# A helical minibinder against flagellar FliJ

The target is FliJ from Desulfuribacillus, a protein of the bacterial flagellar export apparatus. Its binding site spans two helical segments and the loop between them, with a hydrophobic patch near the loop and charged residues farther along the helices.

Target sequence: MKPFQYQYQKILDLKSKEVDYAKAEYAKSLKELENAELLLQKYKAEEETIQRELASNTSSSTHKICNYYQYFMKLKNMKENQTLQVQEKEKLMSTKQKELTLAFKEEKKWMKLKELQESEYNAEQTKNEQNTLDEISIQRFLMKKKL

Starting binder, 70 residues: MSERERRILELLARISKDQREVEDELRELKASRDAGSARARRAIEDLRTRIRFFSELKKALRAELREVRA

Here is the predicted structure of the unmutated complex.
Amino acid sequence: MKPFQYQYQKILDLKSKEVDYAKAEYAKSLKELENAELLLQKYKAEEETIQRELASNTSSSTHKICNYYQYFMKLKNMKENQTLQVQEKEKLMSTKQKELTLAFKEEKKWMKLKELQESEYNAEQTKNEQNTLDEISIQRFLMKKKL
Amino acid sequence: MSERERRILELLARISKDQREVEDELRELKASRDAGSARARRAIEDLRTRIRFFSELKKALRAELREVRA
Repeated sequence: MKPFQYQYQKILDLKSKEVDYAKAEYAKSLKELENAELLLQKYKAEEETIQRELASNTSSSTHKICNYYQYFMKLKNMKENQTLQVQEKEKLMSTKQKELTLAFKEEKKWMKLKELQESEYNAEQTKNEQNTLDEISIQRFLMKKKL
Repeated sequence: MSERERRILELLARISKDQREVEDELRELKASRDAGSARARRAIEDLRTRIRFFSELKKALRAELREVRA
């Protein structure tokens, strides 16, 4: 009577480690995307603040108006650059998600094989145990007929 | 013409040039195959916001110009 031992357990363990790694990479990519989006929203909010300040001023010097224009153009450039960063982080996240899906799929294949082999092993052990019990019953019946 | 008036006119011309470039970009984006996408709609709204800001800057400069010429 031996416990089930899976021939490919080391491979399954490797695939599980690859899943754990892919999970960590995906989580990291989600956080990076979130941070990039927060910074973009910060630039948009500052842009709205400048617009409110300009709209509320009824009298402004040419120098002050020029400063508003220059700062607005700086924010425009920062928003454009950050929009590209968000797009790059979205691509990275999509890649990491695909890698995680593939890692899960590979682990599942090896887990399914293990489950099938374990089921077959357990069925064989049950059959062998029943055959042994039947032999014992037959032997006991035959011994009773001998006097 | 005063130096102050000259600076106002130069800034108006610069802002008007920038505004026309944004208006051209908006027209191209609206004509694109992707114009209905969520990304394109966000870009269109950003361009419209820039045009409004330029219009407010020019309104303030025109008010300054009227004061200088009075």

The binder engages mainly through its second helix, which lies against target Leu54, Ile65, Tyr69, Phe72 and Met73, while its first helix adds contacts around target Tyr69. Each round makes one or more changes to the incumbent, the best design so far. All structures and binding outcomes described here are computed predictions, not measurements.

## The hydrophobic patch and adjoining loop

In round 1, if Leu57Ile is engineered into the binder, the target is predicted to find it a far looser partner. Binder Leu57, on the second helix, rests against target Leu54 and Tyr69, whereas the isoleucine variant cannot be placed reliably on the target. Both side chains are hydrophobic and equal in size, so shape is the likely issue: isoleucine branches next to the backbone and may fit this spot, or the helix, less well.

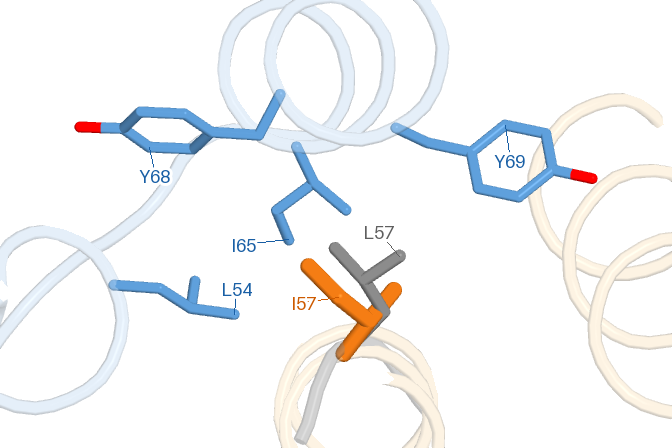
Leu57Ile beside target Leu54, Ile65, Tyr68 and Tyr69, with the old side chain gray, the new one orange and target residues blue. These views use one predicted model apiece and draw its polar contacts as dashes; the text counts only contacts that most of the models share.

In round 2, grafting Asp18Glu, Phe54Pro and Leu57Tyr onto the incumbent greatly loosens its modelled grip. Beforehand, first-helix Asp18 hydrogen-bonds to target Tyr69, and binder Phe54 and Leu57 cover much of the hydrophobic patch. Afterward, no dependable complex emerges. A helix-disrupting proline is a plausible cause, but the three effects are not separated. The starting design remains the incumbent.

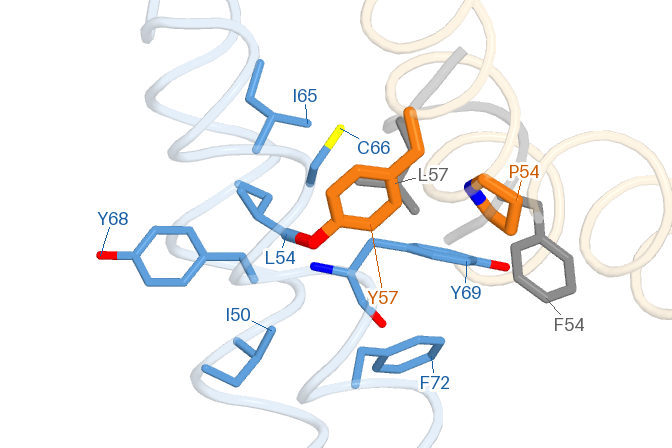
Leu57Tyr and Phe54Pro near target Leu54, Ile65, Tyr68, Tyr69 and Phe72.

Round 3 flags Ala60Leu for a predicted affinity gain. The second-helix alanine touches only target Ile65, while leucine also reaches target Leu54 and the loop residues Asn57 and Ser59. Nearby, binder Leu57 gains contact with target Ile65. The larger side chain probably fills space left open beside the loop. Ala60Leu is carried forward.

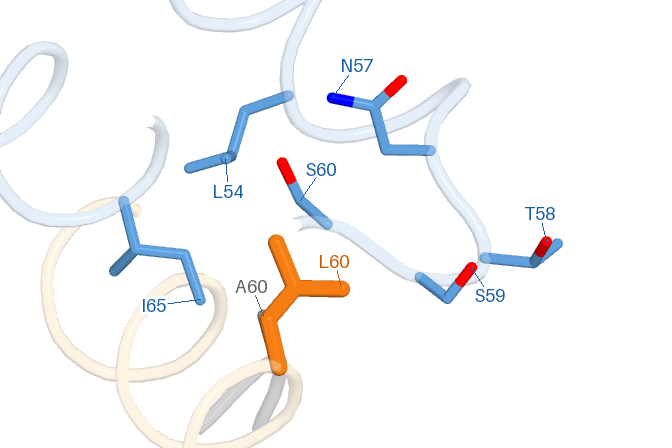
Ala60Leu with target Leu54, Asn57, Ser59 and Ile65.

In round 4, if Leu60Ile, Leu61Ser and Glu64Ala are built in together, the binder is expected to be a much looser partner. Binder Ile60 keeps target Leu54 and Ile65 but loses the loop, and binder Ser61 only grazes the Ile65 that leucine covered. Binder Ala64 gives up glutamate's hydrogen bonds to target Thr62. Thinner packing around target Ile65 may explain the loss, though no change is tested alone. None is kept.

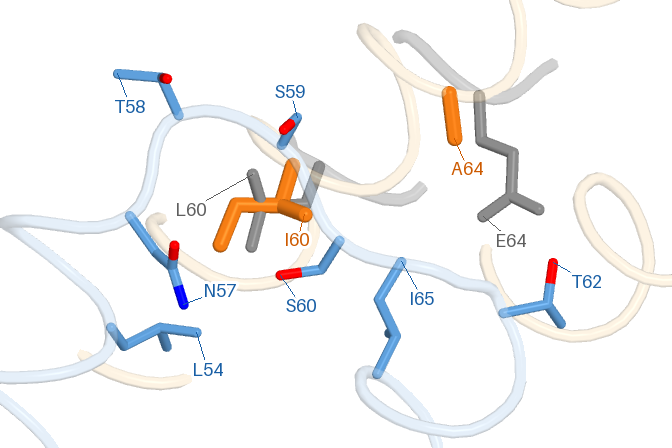
Leu60Ile and Glu64Ala near target Leu54, Asn57, Ser59, Ser60, Thr62 and Ile65.

## The charged patch and the length of the second helix

In round 5, grafting Arg50Glu onto the incumbent improves its predicted grip. Binder Arg50 forms a salt bridge with target Glu80 but sits close to the positively charged target Lys76. Glutamate preserves the packing against target Phe72 and Lys76 and pairs with both Lys76 and Lys79, which appears to outweigh its proximity to target Glu47. Binder Asp46 also switches its salt bridge from target Lys79 to Lys44, and binder Arg39 gains one with target Glu90. Arg50Glu joins the incumbent.

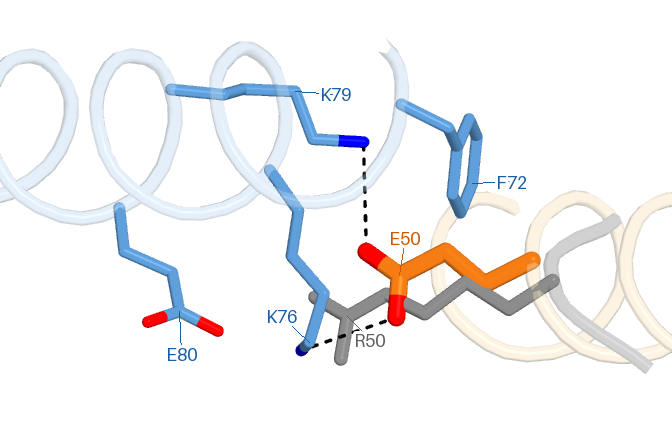
Arg50Glu among target Phe72, Lys76, Lys79 and Glu80.

Round 6 flags Thr49Arg, Phe53Ile and Lys59Arg, taken together, for a computed gain in affinity. Where binder Thr49 only brushed target Gln51, arginine forms salt bridges with target Glu47 and Glu48. The smaller binder Ile53 retains target Gln51 and Phe72 and adds Glu47, but gives up Ile50, Leu54 and Tyr68. Binder Arg59 hydrogen-bonds to the backbone of target Leu54 and Asn57, where lysine had no lasting contact. This round cannot apportion the credit, and all three changes are carried forward.

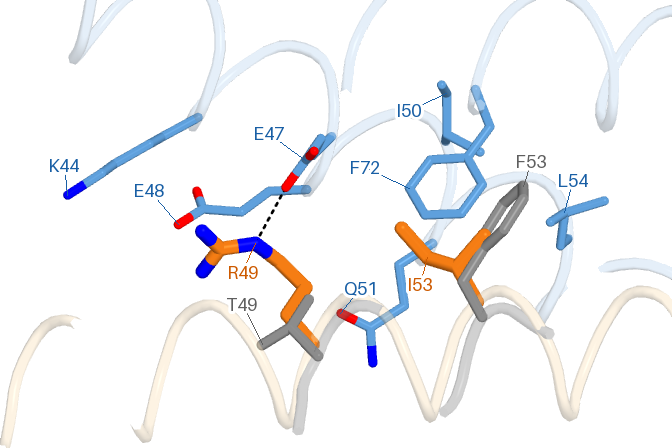
Phe53Ile and Thr49Arg with target Glu47, Glu48, Ile50, Gln51, Leu54 and Phe72.

In round 7, if Ala63Gly is introduced, the target is predicted to find the binder an essentially unchanged partner. Binder Ala63 only skims target Thr58, and glycine makes no persistent contact, so the methyl group seems to add little. The incumbent stands.

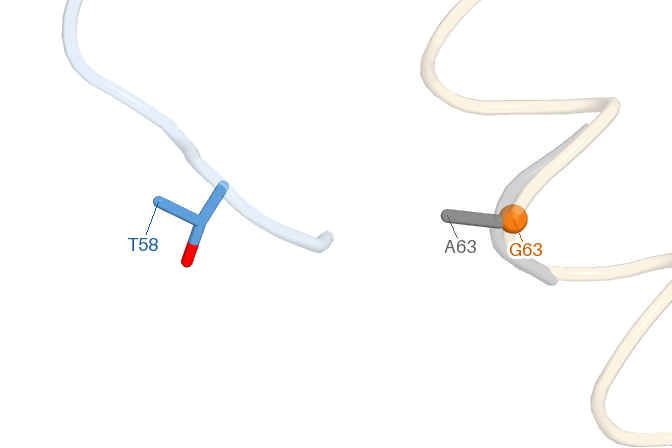
Ala63Gly beside target Thr58.

In round 8, grafting the reversion Arg49Thr onto the incumbent leaves its modelled grip about the same. The salt bridges to target Glu47 and Glu48 disappear, and threonine finds no regular partner. Such surface ion pairs may be worth little in competition with water. By inference, the gain in round 6 owes more to Phe53Ile, Lys59Arg or both. The incumbent keeps Arg49.

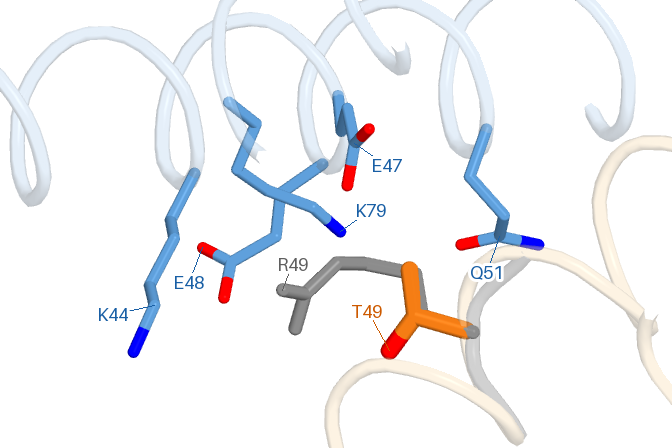
Arg49Thr near target Lys44, Glu47, Glu48, Gln51 and Lys79.

Round 9 flags Arg49Phe as roughly neutral for predicted affinity. The ring lies against target Glu47, Glu48 and Gln51 without arginine's salt bridges, while contacts near the loop are both gained and lost. With charged, small polar and aromatic residues faring alike, binder position 49 looks permissive. The change is not adopted.

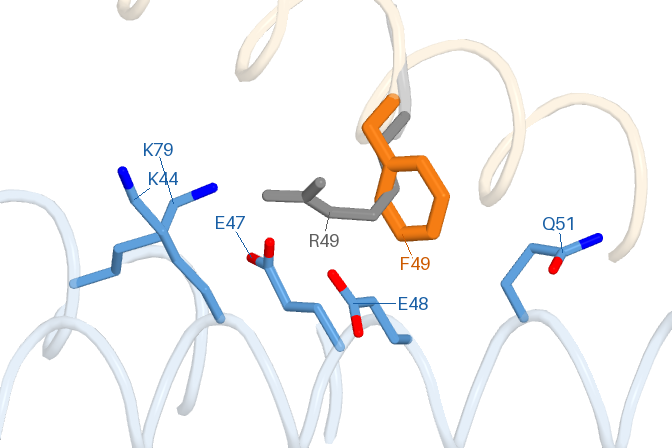
Arg49Phe near target Lys44, Glu47, Glu48, Gln51 and Lys79.

## The loop and the flanks of the interface

In round 10, if Asp46Glu, Leu60Tyr and Glu64Lys are engineered in, the binder is predicted to become a far looser partner. In the incumbent, Asp46 pairs with target Lys44, Leu60 nestles against target Asn57, Ser59 and Ile65, and Glu64 hydrogen-bonds to target Thr62. The variant has no trustworthy binding geometry to compare. Tyrosine may be too bulky for the space leucine fills, but the other changes could contribute. All are discarded.

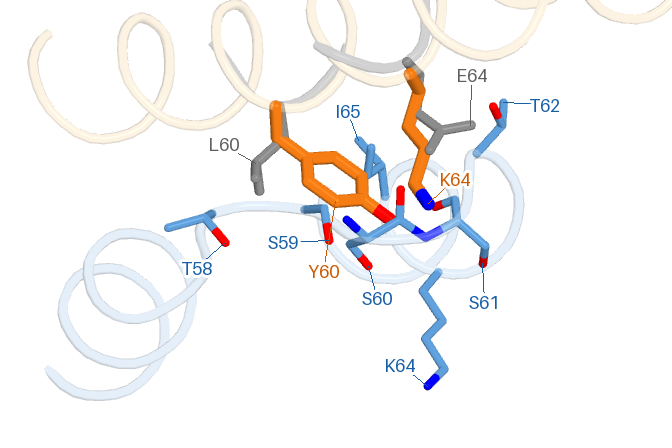
Leu60Tyr and Glu64Lys overlaid on the incumbent's pose, near target Thr58, Ser59, Thr62, Lys64 and Ile65.

In round 11, grafting Glu56Leu onto the incumbent makes little difference to its computed grip. Both side chains lie against target Leu54 and Ala55, and leucine adds Gln51. Glutamate's aliphatic stem may already supply the useful packing, and the binder retains Glu56.

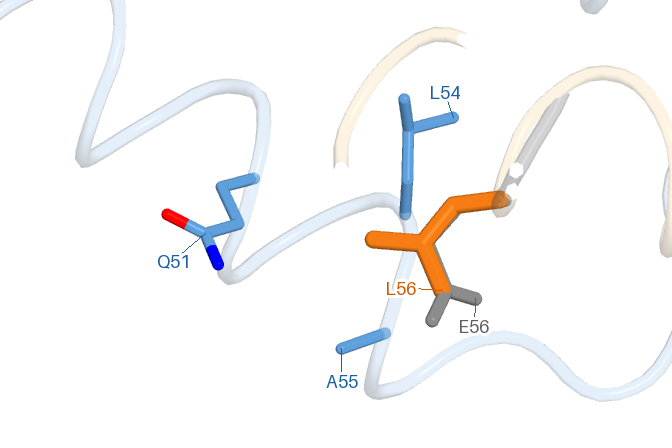
Glu56Leu with target Gln51, Leu54 and Ala55.

Round 12 flags Arg39His, Asp46Gly and Glu64Asp as having little joint effect on predicted affinity. Binder positions 39 and 46 lose their salt bridges to target Glu90 and Lys44, respectively, while binder Asp64 preserves hydrogen bonding to target Thr62. These outlying ion pairs appear dispensable, although compensation among the changes is possible. The incumbent is unaltered.

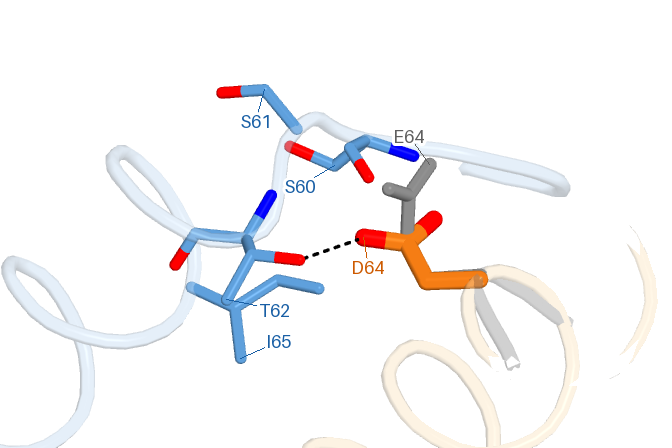
Glu64Asp beside target Ser60, Ser61, Thr62 and Ile65.

In round 13, if Arg14Glu, Ile15Thr and Glu64Arg are installed, the target is expected to find the binder a much looser partner. On the incumbent's first helix, Ile15 rests on target Tyr69 and Arg14 just reaches it, while on the second, Glu64 meets the target loop and Thr62. The variant's position on the target is uncertain. Making the contact with target Tyr69 smaller and more polar could be costly, as could either charge reversal. The set is dropped.

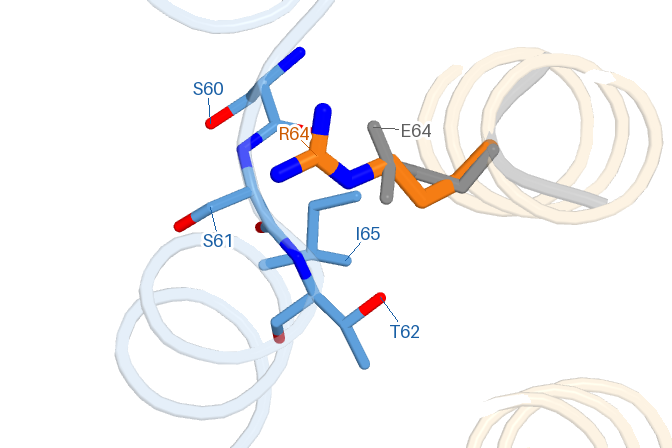
Glu64Arg overlaid on the incumbent's pose, beside target Ser60, Ser61, Thr62 and Ile65.

## The central helical face and the loop's edge

In round 14, grafting Phe54Tyr onto the incumbent leaves its predicted grip much as it was. Either ring contacts target Phe72 and Met73, suggesting that the aromatic surface does the work and the hydroxyl is merely accommodated. The binder keeps Phe54.

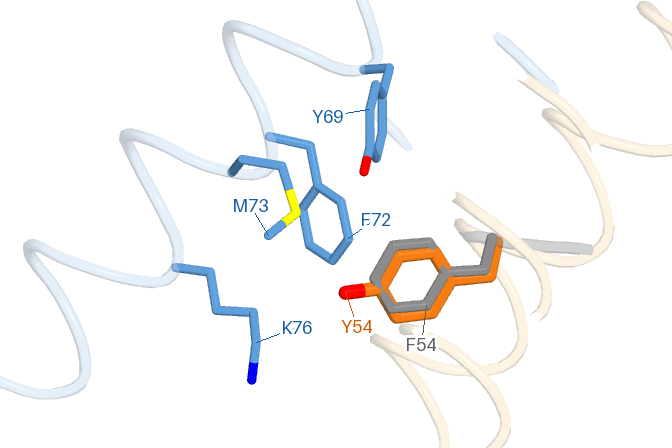
Phe54Tyr with target Tyr69, Phe72, Met73 and Lys76.

Round 15 flags Arg52Lys for no clear shift in modelled affinity. Both long, positively charged side chains lean on target Gln51 and seem interchangeable here. Binder Arg49 loses its salt bridge to target Glu47, again without evident cost. The incumbent retains Arg52.

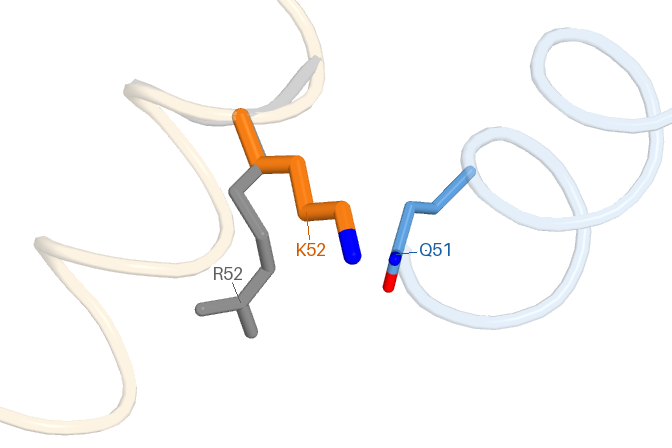
Arg52Lys beside target Gln51.

In round 16, if Glu64Arg is engineered in alone, the binder is predicted to be about as tight a partner as before. Glutamate contacts target Ser60 and Ser61 and hydrogen-bonds to Thr62, whereas arginine makes only glancing contact with Ser60 and Thr62. This tolerance suggests that the loss in round 13 depends on Arg14Glu, Ile15Thr or both. The change is not carried forward.

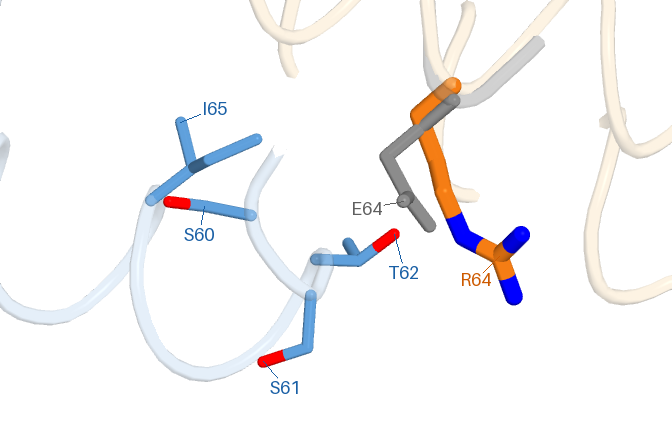
Glu64Arg with target Ser60, Ser61, Thr62 and Ile65.

In round 17, grafting Glu64Val onto the incumbent leaves its expected grip essentially unchanged. The valine side chain cannot hydrogen-bond and only brushes target Ser60, Thr62 and Ile65. Glutamate's polar contacts again seem optional, which directs suspicion in rounds 4 and 10 toward the changes at other positions. The incumbent stays in place.

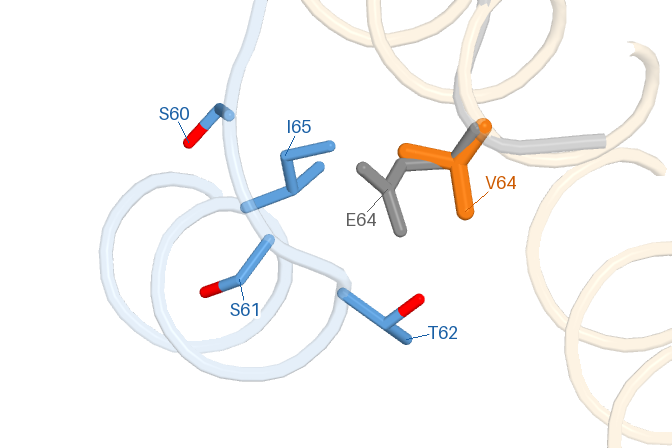
Glu64Val with target Ser60, Ser61, Thr62 and Ile65.

## The interface as a whole

The best design is the incumbent established in round 6, carrying Thr49Arg, Arg50Glu, Phe53Ile, Lys59Arg and Ala60Leu. It is predicted to bind far better than the starting design, and its interface is modelled with confidence.

Final binder sequence: MSERERRILELLARISKDQREVEDELRELKASRDAGSARARRAIEDLRREIRIFSELKRLLRAELREVRA

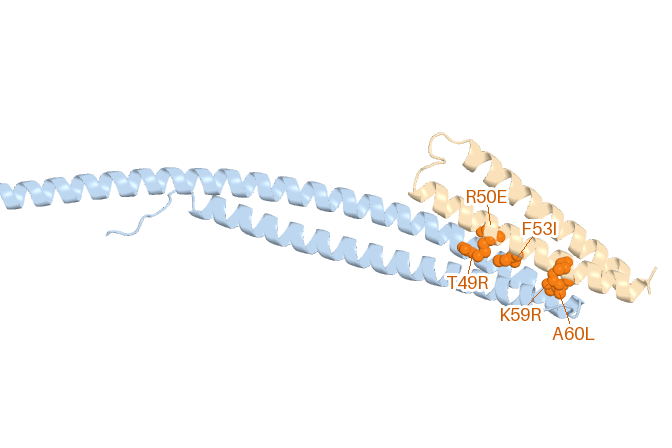
The whole final complex, with the target pale blue, the binder pale orange and side chains that differ from the start as orange spheres.

The predictions favor a binder with closely fitted hydrophobic side chains near the target loop: leucine at position 57 against target Leu54 and Tyr69, and leucine at 60 between the loop and target Ile65. They also favor glutamate over arginine at binder position 50, facing target Lys76 and Lys79. Each of these preferences rests on a single change. Binder Ile53 and Arg59 are supported only jointly, and either phenylalanine or tyrosine at binder position 54 serves against target Phe72 and Met73. Combined changes suggest, less directly, preserving binder Leu61 against target Ile65 and the first-helix residues around target Tyr69.

Binder positions 49, 52, 56, 63 and 64 tolerate the single changes tried, and 39 and 46 tolerate theirs in combination, so outlying salt bridges and the hydrogen bond to target Thr62 appear to add little predicted affinity. The predictions argue against isoleucine at binder position 57. With less certainty about the individual culprits, they also disfavor designs with proline at 54, tyrosine at 57, isoleucine or tyrosine at 60, glutamate at 14, or small polar residues in place of the binder's Ile15 and Leu61.